# Fitting a Minibinder to the Copper Chaperone CopZ

The surface our binder covers has a loop carrying serine and cysteine, the start of a helix with a second cysteine and an arginine, and a neighbouring loop with a phenylalanine. It belongs to the copper chaperone CopZ from Candidatus Accumulibacter.

Target sequence: MEKLLINVSGMSCQGCVRSVTAALTAVAGVAQVEVSLPSGQAAIRCDPSLVSVARLTEAIEAAGFEARPAV

Starting minibinder, 93 residues: GYNADFDSDAATVDAMEEMLRELERLGLKRAPPSVVEKWARKFGADEEEVTVEKILEEIREMVENYRKNGTKLSKKMARAAYEILLDLLAAAQ

Co-folded model of the target and the binder:
Amino acid sequence: MEKLLINVSGMSCQGCVRSVTAALTAVAGVAQVEVSLPSGQAAIRCDPSLVSVARLTEAIEAAGFEARPAV
Amino acid sequence: GYNADFDSDAATVDAMEEMLRELERLGLKRAPPSVVEKWARKFGADEEEVTVEKILEEIREMVENYRKNGTKLSKKMARAAYEILLDLLAAAQ
């Protein structure tokens, strides 16, 4: 399991947080998702053989938000 | 170049803020079932936990984050919030 951090733009309320969480959780190989509204970050634990940063950012963008991998 | 997207967001936020004030003045206690379903679907909530107070609180949070922190709005979420406020106003009258 690997831990990835993604910066998410456009999260402005708890409903946004729930929507991003649901989009990431639906990606195969994602085990845990933690989304923080103040920081605008999503922390994802996932199987690196099934999940890429690109797949995660695509899921976030499909949900209506902007995503950039953290440093 | 003028940023038309930014002006659209500002107008949307202004309208939502006005609708929030009016709904608080009117004191609507119950959301129609159709609004509860829409909110739960669009904002990832459990229908059993949806109340007018929670809806208004979260939309107010959206407005405050835009104004205070410069948080860019998701156009999808902002449009959904705007439509929910219109539905609630219609129910309150």

Every structure and binding outcome here comes from a computer prediction, and none is measured. All replacements are in the binder, and each mutant is compared with its parent, the best design so far.

## The second helix and its loop

What happens if we change phenylalanine 43 to leucine, glycine 44 to arginine, alanine 45 to aspartate and lysine 76 to glutamate? We get a large predicted loss, with no reliable placement on CopZ. In the parent, Phe43 rests against the target's Cys13 and Gly15, while the backbones of Phe43 and Gly44 hydrogen-bond to its Arg18. Leucine may fill that space poorly, and the new arginine may repel the target's own.

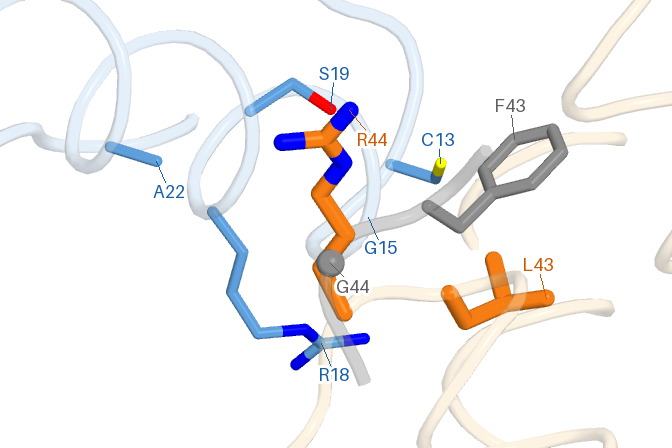
Phenylalanine 43 to leucine and glycine 44 to arginine, old side chains gray and new ones orange, with the target's Cys13, Gly15 and Arg18 in blue. In every panel, a dashed line is a polar contact in that particular model; only those that persist from model to model count as bonds in the text.

## The third and fourth helices

How about glycine 44 to threonine, methionine 62 to asparagine, asparagine 65 to valine and leucine 73 to serine? These are predicted to weaken binding greatly, leaving the complex uncertain. The parent's Met62 covers the target's Ser12 and Cys13, and Asn65 hydrogen-bonds to that serine's backbone. Asparagine offers less nonpolar surface than methionine, and valine's side chain cannot hydrogen-bond, so either could contribute.

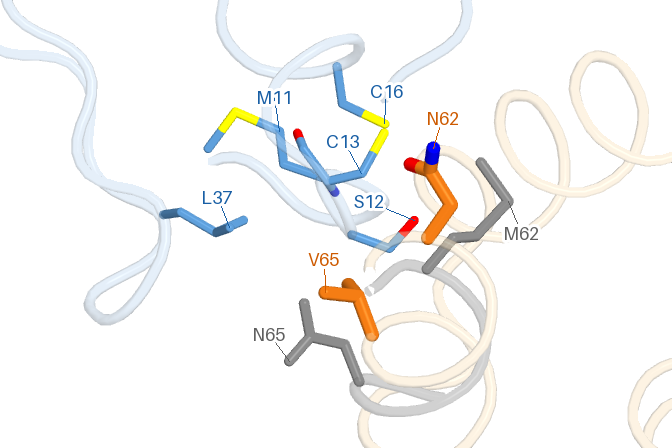
Methionine 62 to asparagine and asparagine 65 to valine, overlaid on the parent's pose near the target's Ser12 and Cys13.

What follows from glutamate 58 to phenylalanine with threonine 71 to asparagine? The predicted loss is large, and no dependable pose emerges. Binder Glu58 pairs with the target's Arg18 and hydrogen-bonds to its Gly15 backbone, while binder Thr71 touches target Ser12. A phenyl ring cannot supply the charge, which plausibly explains part of the cost.

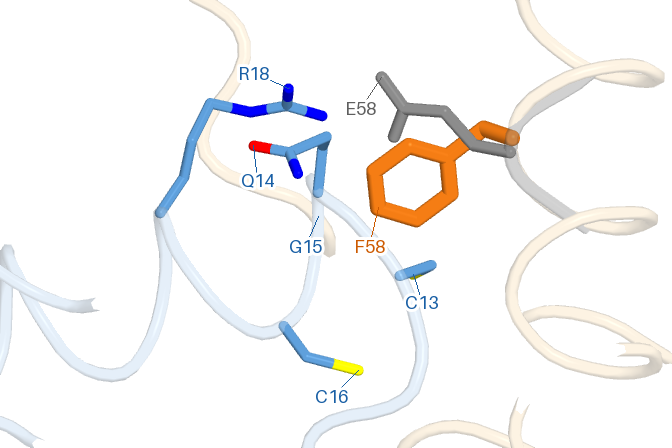
Glutamate 58 to phenylalanine, overlaid on the parent's pose beside the target's Gly15 and Arg18.

And threonine 71 to valine with methionine 77 to tryptophan? Binding is predicted to weaken. The parent's Met77 lies against the target's Cys16 and Phe65, where a flexible chain may fit better than a rigid double ring. The mutant's placement is too doubtful to confirm this.

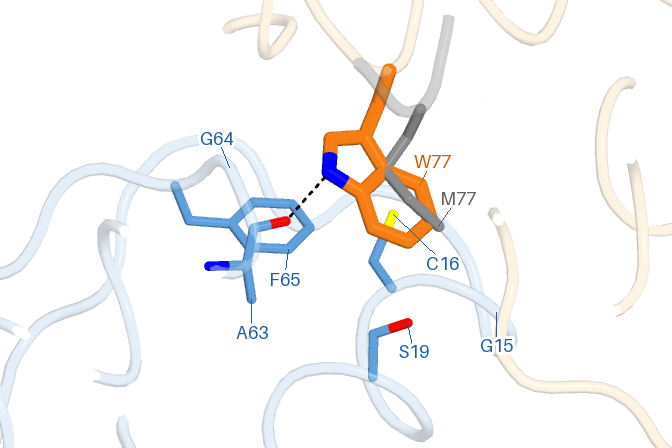
Methionine 77 to tryptophan, with the target's Cys16, Ser19 and Phe65.

What do you expect of glutamate 58 to tyrosine, lysine 72 to serine, leucine 73 to tyrosine and methionine 77 to tyrosine? They bring a large predicted loss and no trustworthy complex. The charges that pair with the target's Arg18 and Glu66 disappear from binder positions 58 and 72, and a ring again occupies 77. Lost attraction and crowding are both plausible, and the starting design remains the parent.

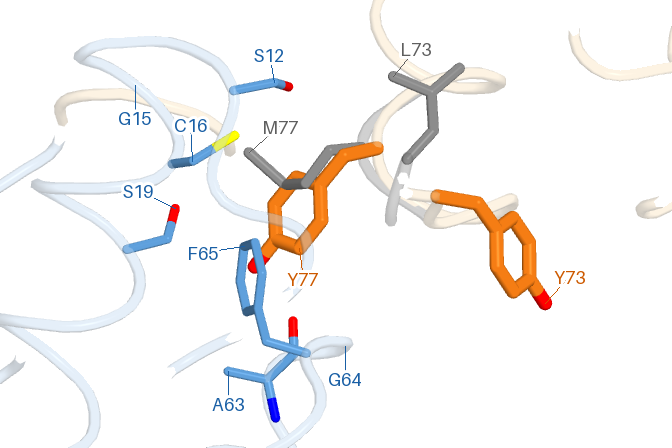
Methionine 77 to tyrosine and leucine 73 to tyrosine, overlaid on the parent's pose near the target's Ser12, Cys16 and Phe65.

## Around the target's arginine

What comes of alanine 31 to proline, lysine 42 to isoleucine, lysine 54 to phenylalanine and glutamate 58 to aspartate? This is a predicted gain, and all four are carried forward. Phe54 lies against the target's Arg18, where lysine made no lasting contact; aromatic rings suit arginine's flat, charged end. The shorter Asp58 keeps the salt bridge but gives up the bond to target Gly15. Ile42 retains a backbone bond to target Ser19, Pro31 stays off the interface, and binder Ser74 gains a backbone bond to target Gly10. No single replacement can claim the credit.

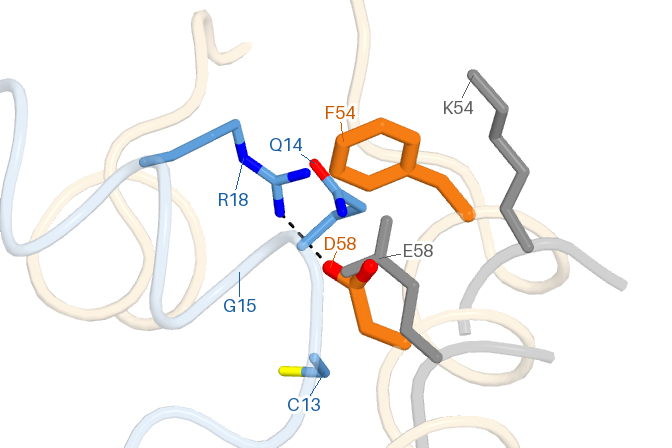
Glutamate 58 to aspartate and lysine 54 to phenylalanine, with the target's Gly15 and Arg18.

How does glycine 44 to alanine fare alongside glutamate 47 to proline? The pair is predicted to strengthen binding, and both join the parent. Gly44 only grazes the target's Arg18 and Ser19, whereas alanine, with its added methyl, settles against the arginine. Pro47 has no lasting target contact.

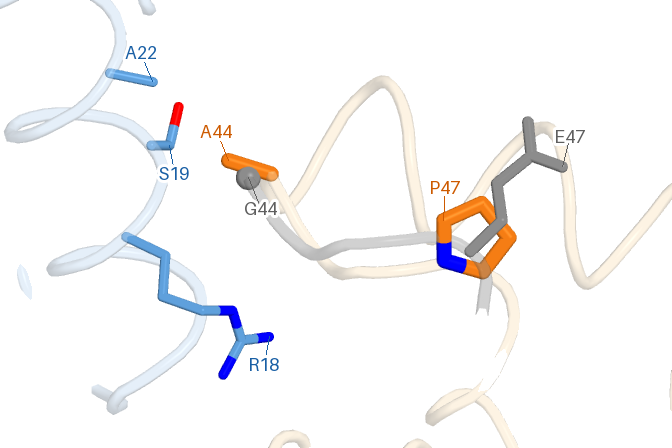
Glycine 44 to alanine and glutamate 47 to proline, with the target's Arg18, Ser19 and Ala22.

What if we change alanine 44 to glycine, phenylalanine 54 to valine, glutamate 61 to asparagine and asparagine 65 to threonine? A large predicted loss follows, with no reliable pose. The first two trim side chains that rest on the target's Arg18. The others shorten side chains that hydrogen-bond to its Gln14 and Ser12 backbones, so both patches may suffer.

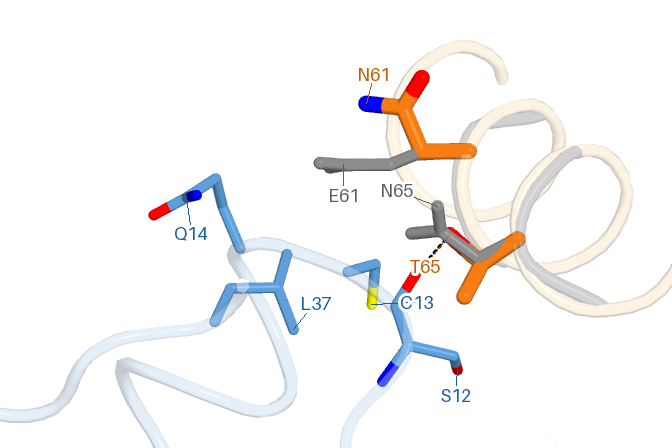
Glutamate 61 to asparagine and asparagine 65 to threonine, with the target's Ser12, Cys13 and Gln14.

## The binder's loops and the rim

Where do tyrosine 2 to arginine and proline 47 to glutamate take us? Predicted binding is essentially unchanged, so the parent stays. Neither position holds a contact with CopZ before or after. Since Pro47 can apparently go without cost, Ala44 is the likelier source of the earlier gain.

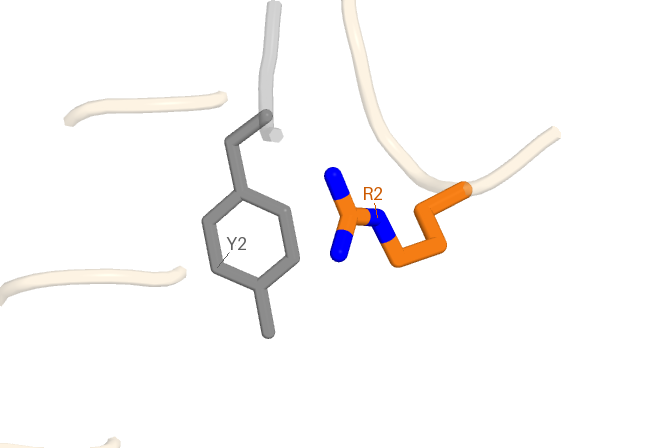
Tyrosine 2 to arginine, with the parent overlaid on the mutant's pose and no target residue near enough to draw.

What about lysine 72 to proline with lysine 76 to phenylalanine? They are predicted to weaken binding. Pro72 gives up the salt bridge to the target's Glu66 and merely brushes its Ser9, Gly10 and Ser12. Phe76 touches target Gly64 just as lysine does. The missing charge or a stiffer loop could matter, though we cannot exclude the ring.

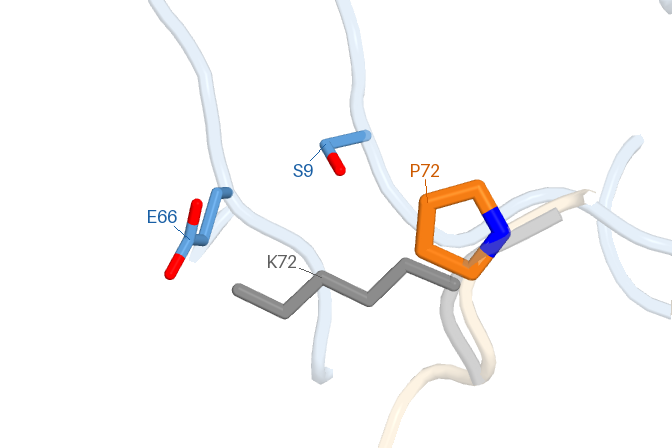
Lysine 72 to proline, with the target's Ser9 and Glu66.

## The third helix's acids and their surroundings

What is the effect of aspartate 58 to serine and glutamate 61 to phenylalanine? It is a large predicted loss, and the mutant cannot be placed with confidence. Serine cannot form a salt bridge with the target's Arg18, nor can a phenyl ring replace the hydrogen bond to its Gln14 backbone. These polar contacts probably help position the helix.

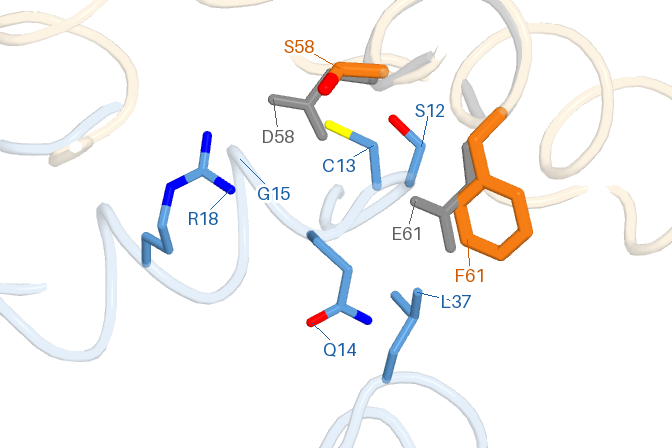
Glutamate 61 to phenylalanine and aspartate 58 to serine, overlaid on the parent's pose near the target's Cys13, Gln14 and Arg18.

How would you judge isoleucine 42 to histidine, phenylalanine 54 to tyrosine, aspartate 58 to glutamate and glutamate 61 to alanine? Together they are predicted to weaken binding sharply. His42 keeps the backbone bond to target Ser19, and new hydrogen bonds appear, including Tyr54 to target Arg18 and Glu58 to target Gly15. Ala61, however, loses the bond to the target's Gln14 and scarcely reaches its Cys13. Extra bonds elsewhere may be unable to repay that.

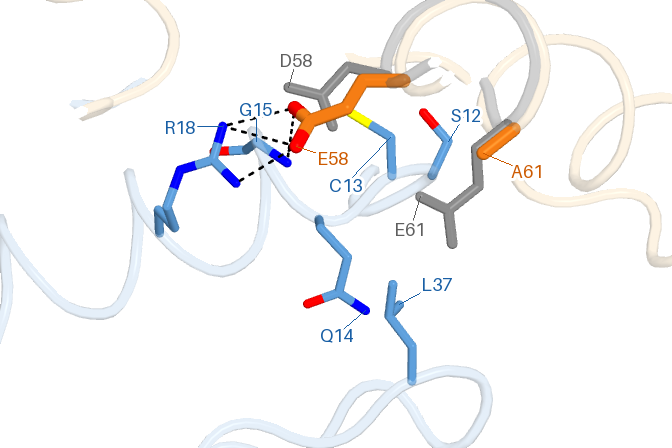
Aspartate 58 to glutamate and glutamate 61 to alanine, with the target's Cys13, Gln14, Gly15 and Arg18.

And aspartate 7 to asparagine with tryptophan 39 to phenylalanine? Here we have a predicted gain, and both enter the parent. Position 7 has no steady target contact, and either ring at 39 only skims target Arg18. Elsewhere, binder Ala44 gains a backbone bond to that arginine and contact with target Ser19, while binder Met62 loses its backbone bond to target Ser12. The binder may settle differently, but the contacts give no clear explanation.

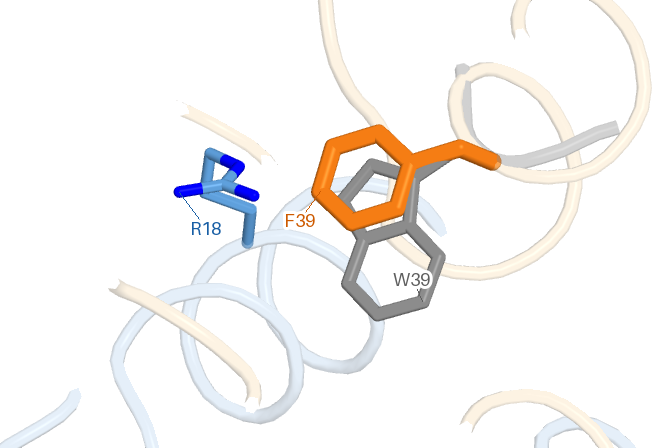
Tryptophan 39 to phenylalanine, with the target's Arg18.

What results from alanine 45 to isoleucine, aspartate 58 to glutamate, lysine 72 to arginine and methionine 77 to leucine? The predicted loss is large. Yet Ile45 now leans on the target's Arg18, Glu58 adds contacts with its Gln14 and Gly15, Arg72 pairs with its Glu66, and Leu77 still meets its Cys16 and Phe65. The contacts do not explain this outcome, and they warn us that touching more need not mean fitting better.

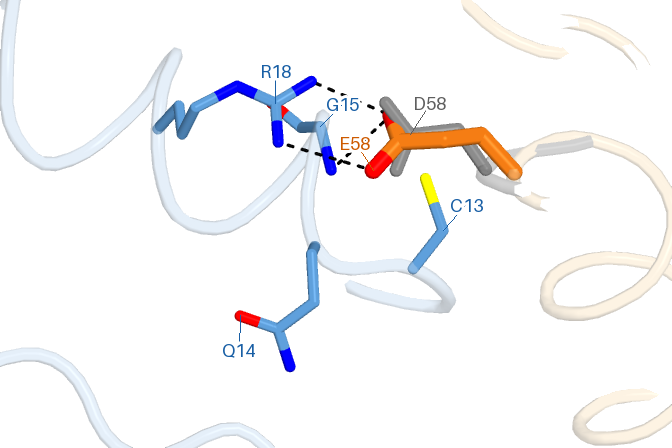
Aspartate 58 to glutamate, with the target's Gln14, Gly15 and Arg18.

What if we change leucine 23 to isoleucine, proline 31 to leucine, phenylalanine 54 to valine and aspartate 58 to glutamate? Binding is predicted to weaken. Positions 23 and 31 stay off the interface. Glu58 keeps the salt bridge and regains the bond to target Gly15, but Val54 falls short of target Arg18, which suggests that the ring is useful.

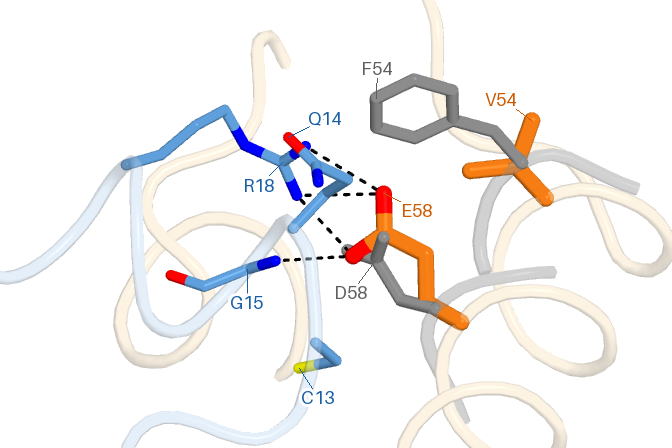
Aspartate 58 to glutamate and phenylalanine 54 to valine, with the target's Gly15 and Arg18.

How do arginine 30 to glutamate and lysine 68 to arginine compare with the parent? Predicted binding stays about level, and neither is kept. Both positions lack steady contact with CopZ, which may be why even a charge reversal is tolerated.

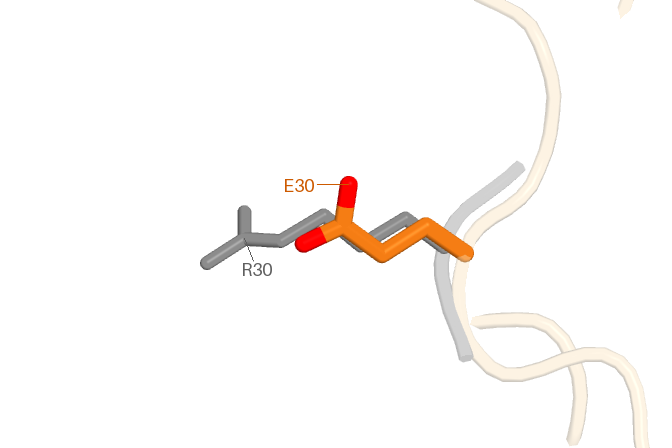
Arginine 30 to glutamate, with no target residue near enough to draw.

## The whole interface

The best design is the parent that carries Asn7, Pro31, Phe39, Ile42, Ala44, Pro47, Phe54 and Asp58. It shows a large predicted gain over the start, with a confidently modelled interface.

Final sequence: GYNADFNSDAATVDAMEEMLRELERLGLKRPPPSVVEKFARIFAADPEEVTVEFILEDIREMVENYRKNGTKLSKKMARAAYEILLDLLAAAQ

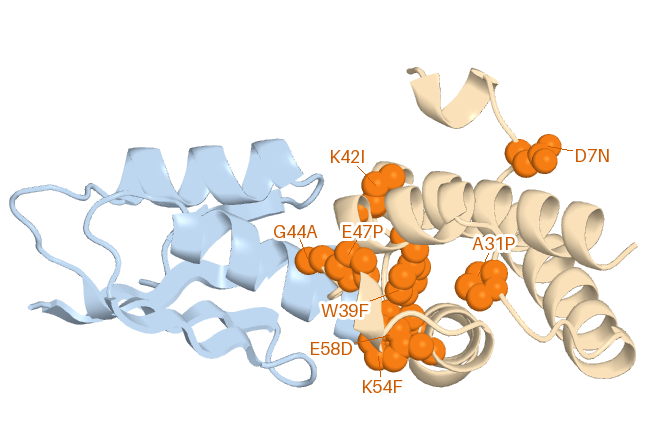
The final complex, with the target pale blue, the binder pale orange and side chains that differ from the start as orange spheres.

So what does CopZ want from a binder? Around the target's Arg18, the predictions favor a short acid at binder position 58, a phenyl ring at 54 and a small alanine at 44. Over the target's Ser12 to Gly15, they favor nonpolar cover from the binder's Phe43 and Met62, with its Glu61 and Asn65 reaching the backbone and Thr71 alongside. At the target's Cys16 and Phe65 they favor the flexible Met77, while binder Ser74 hydrogen-bonds to the neighbouring loops.

The predictions disfavor mutants that remove the acid at 58 or 61, shrink the ring at 54 or put an aromatic at 77. Every mutant that restores glutamate at 58 also falls behind. Because replacements always come in groups, each of these preferences remains an inference.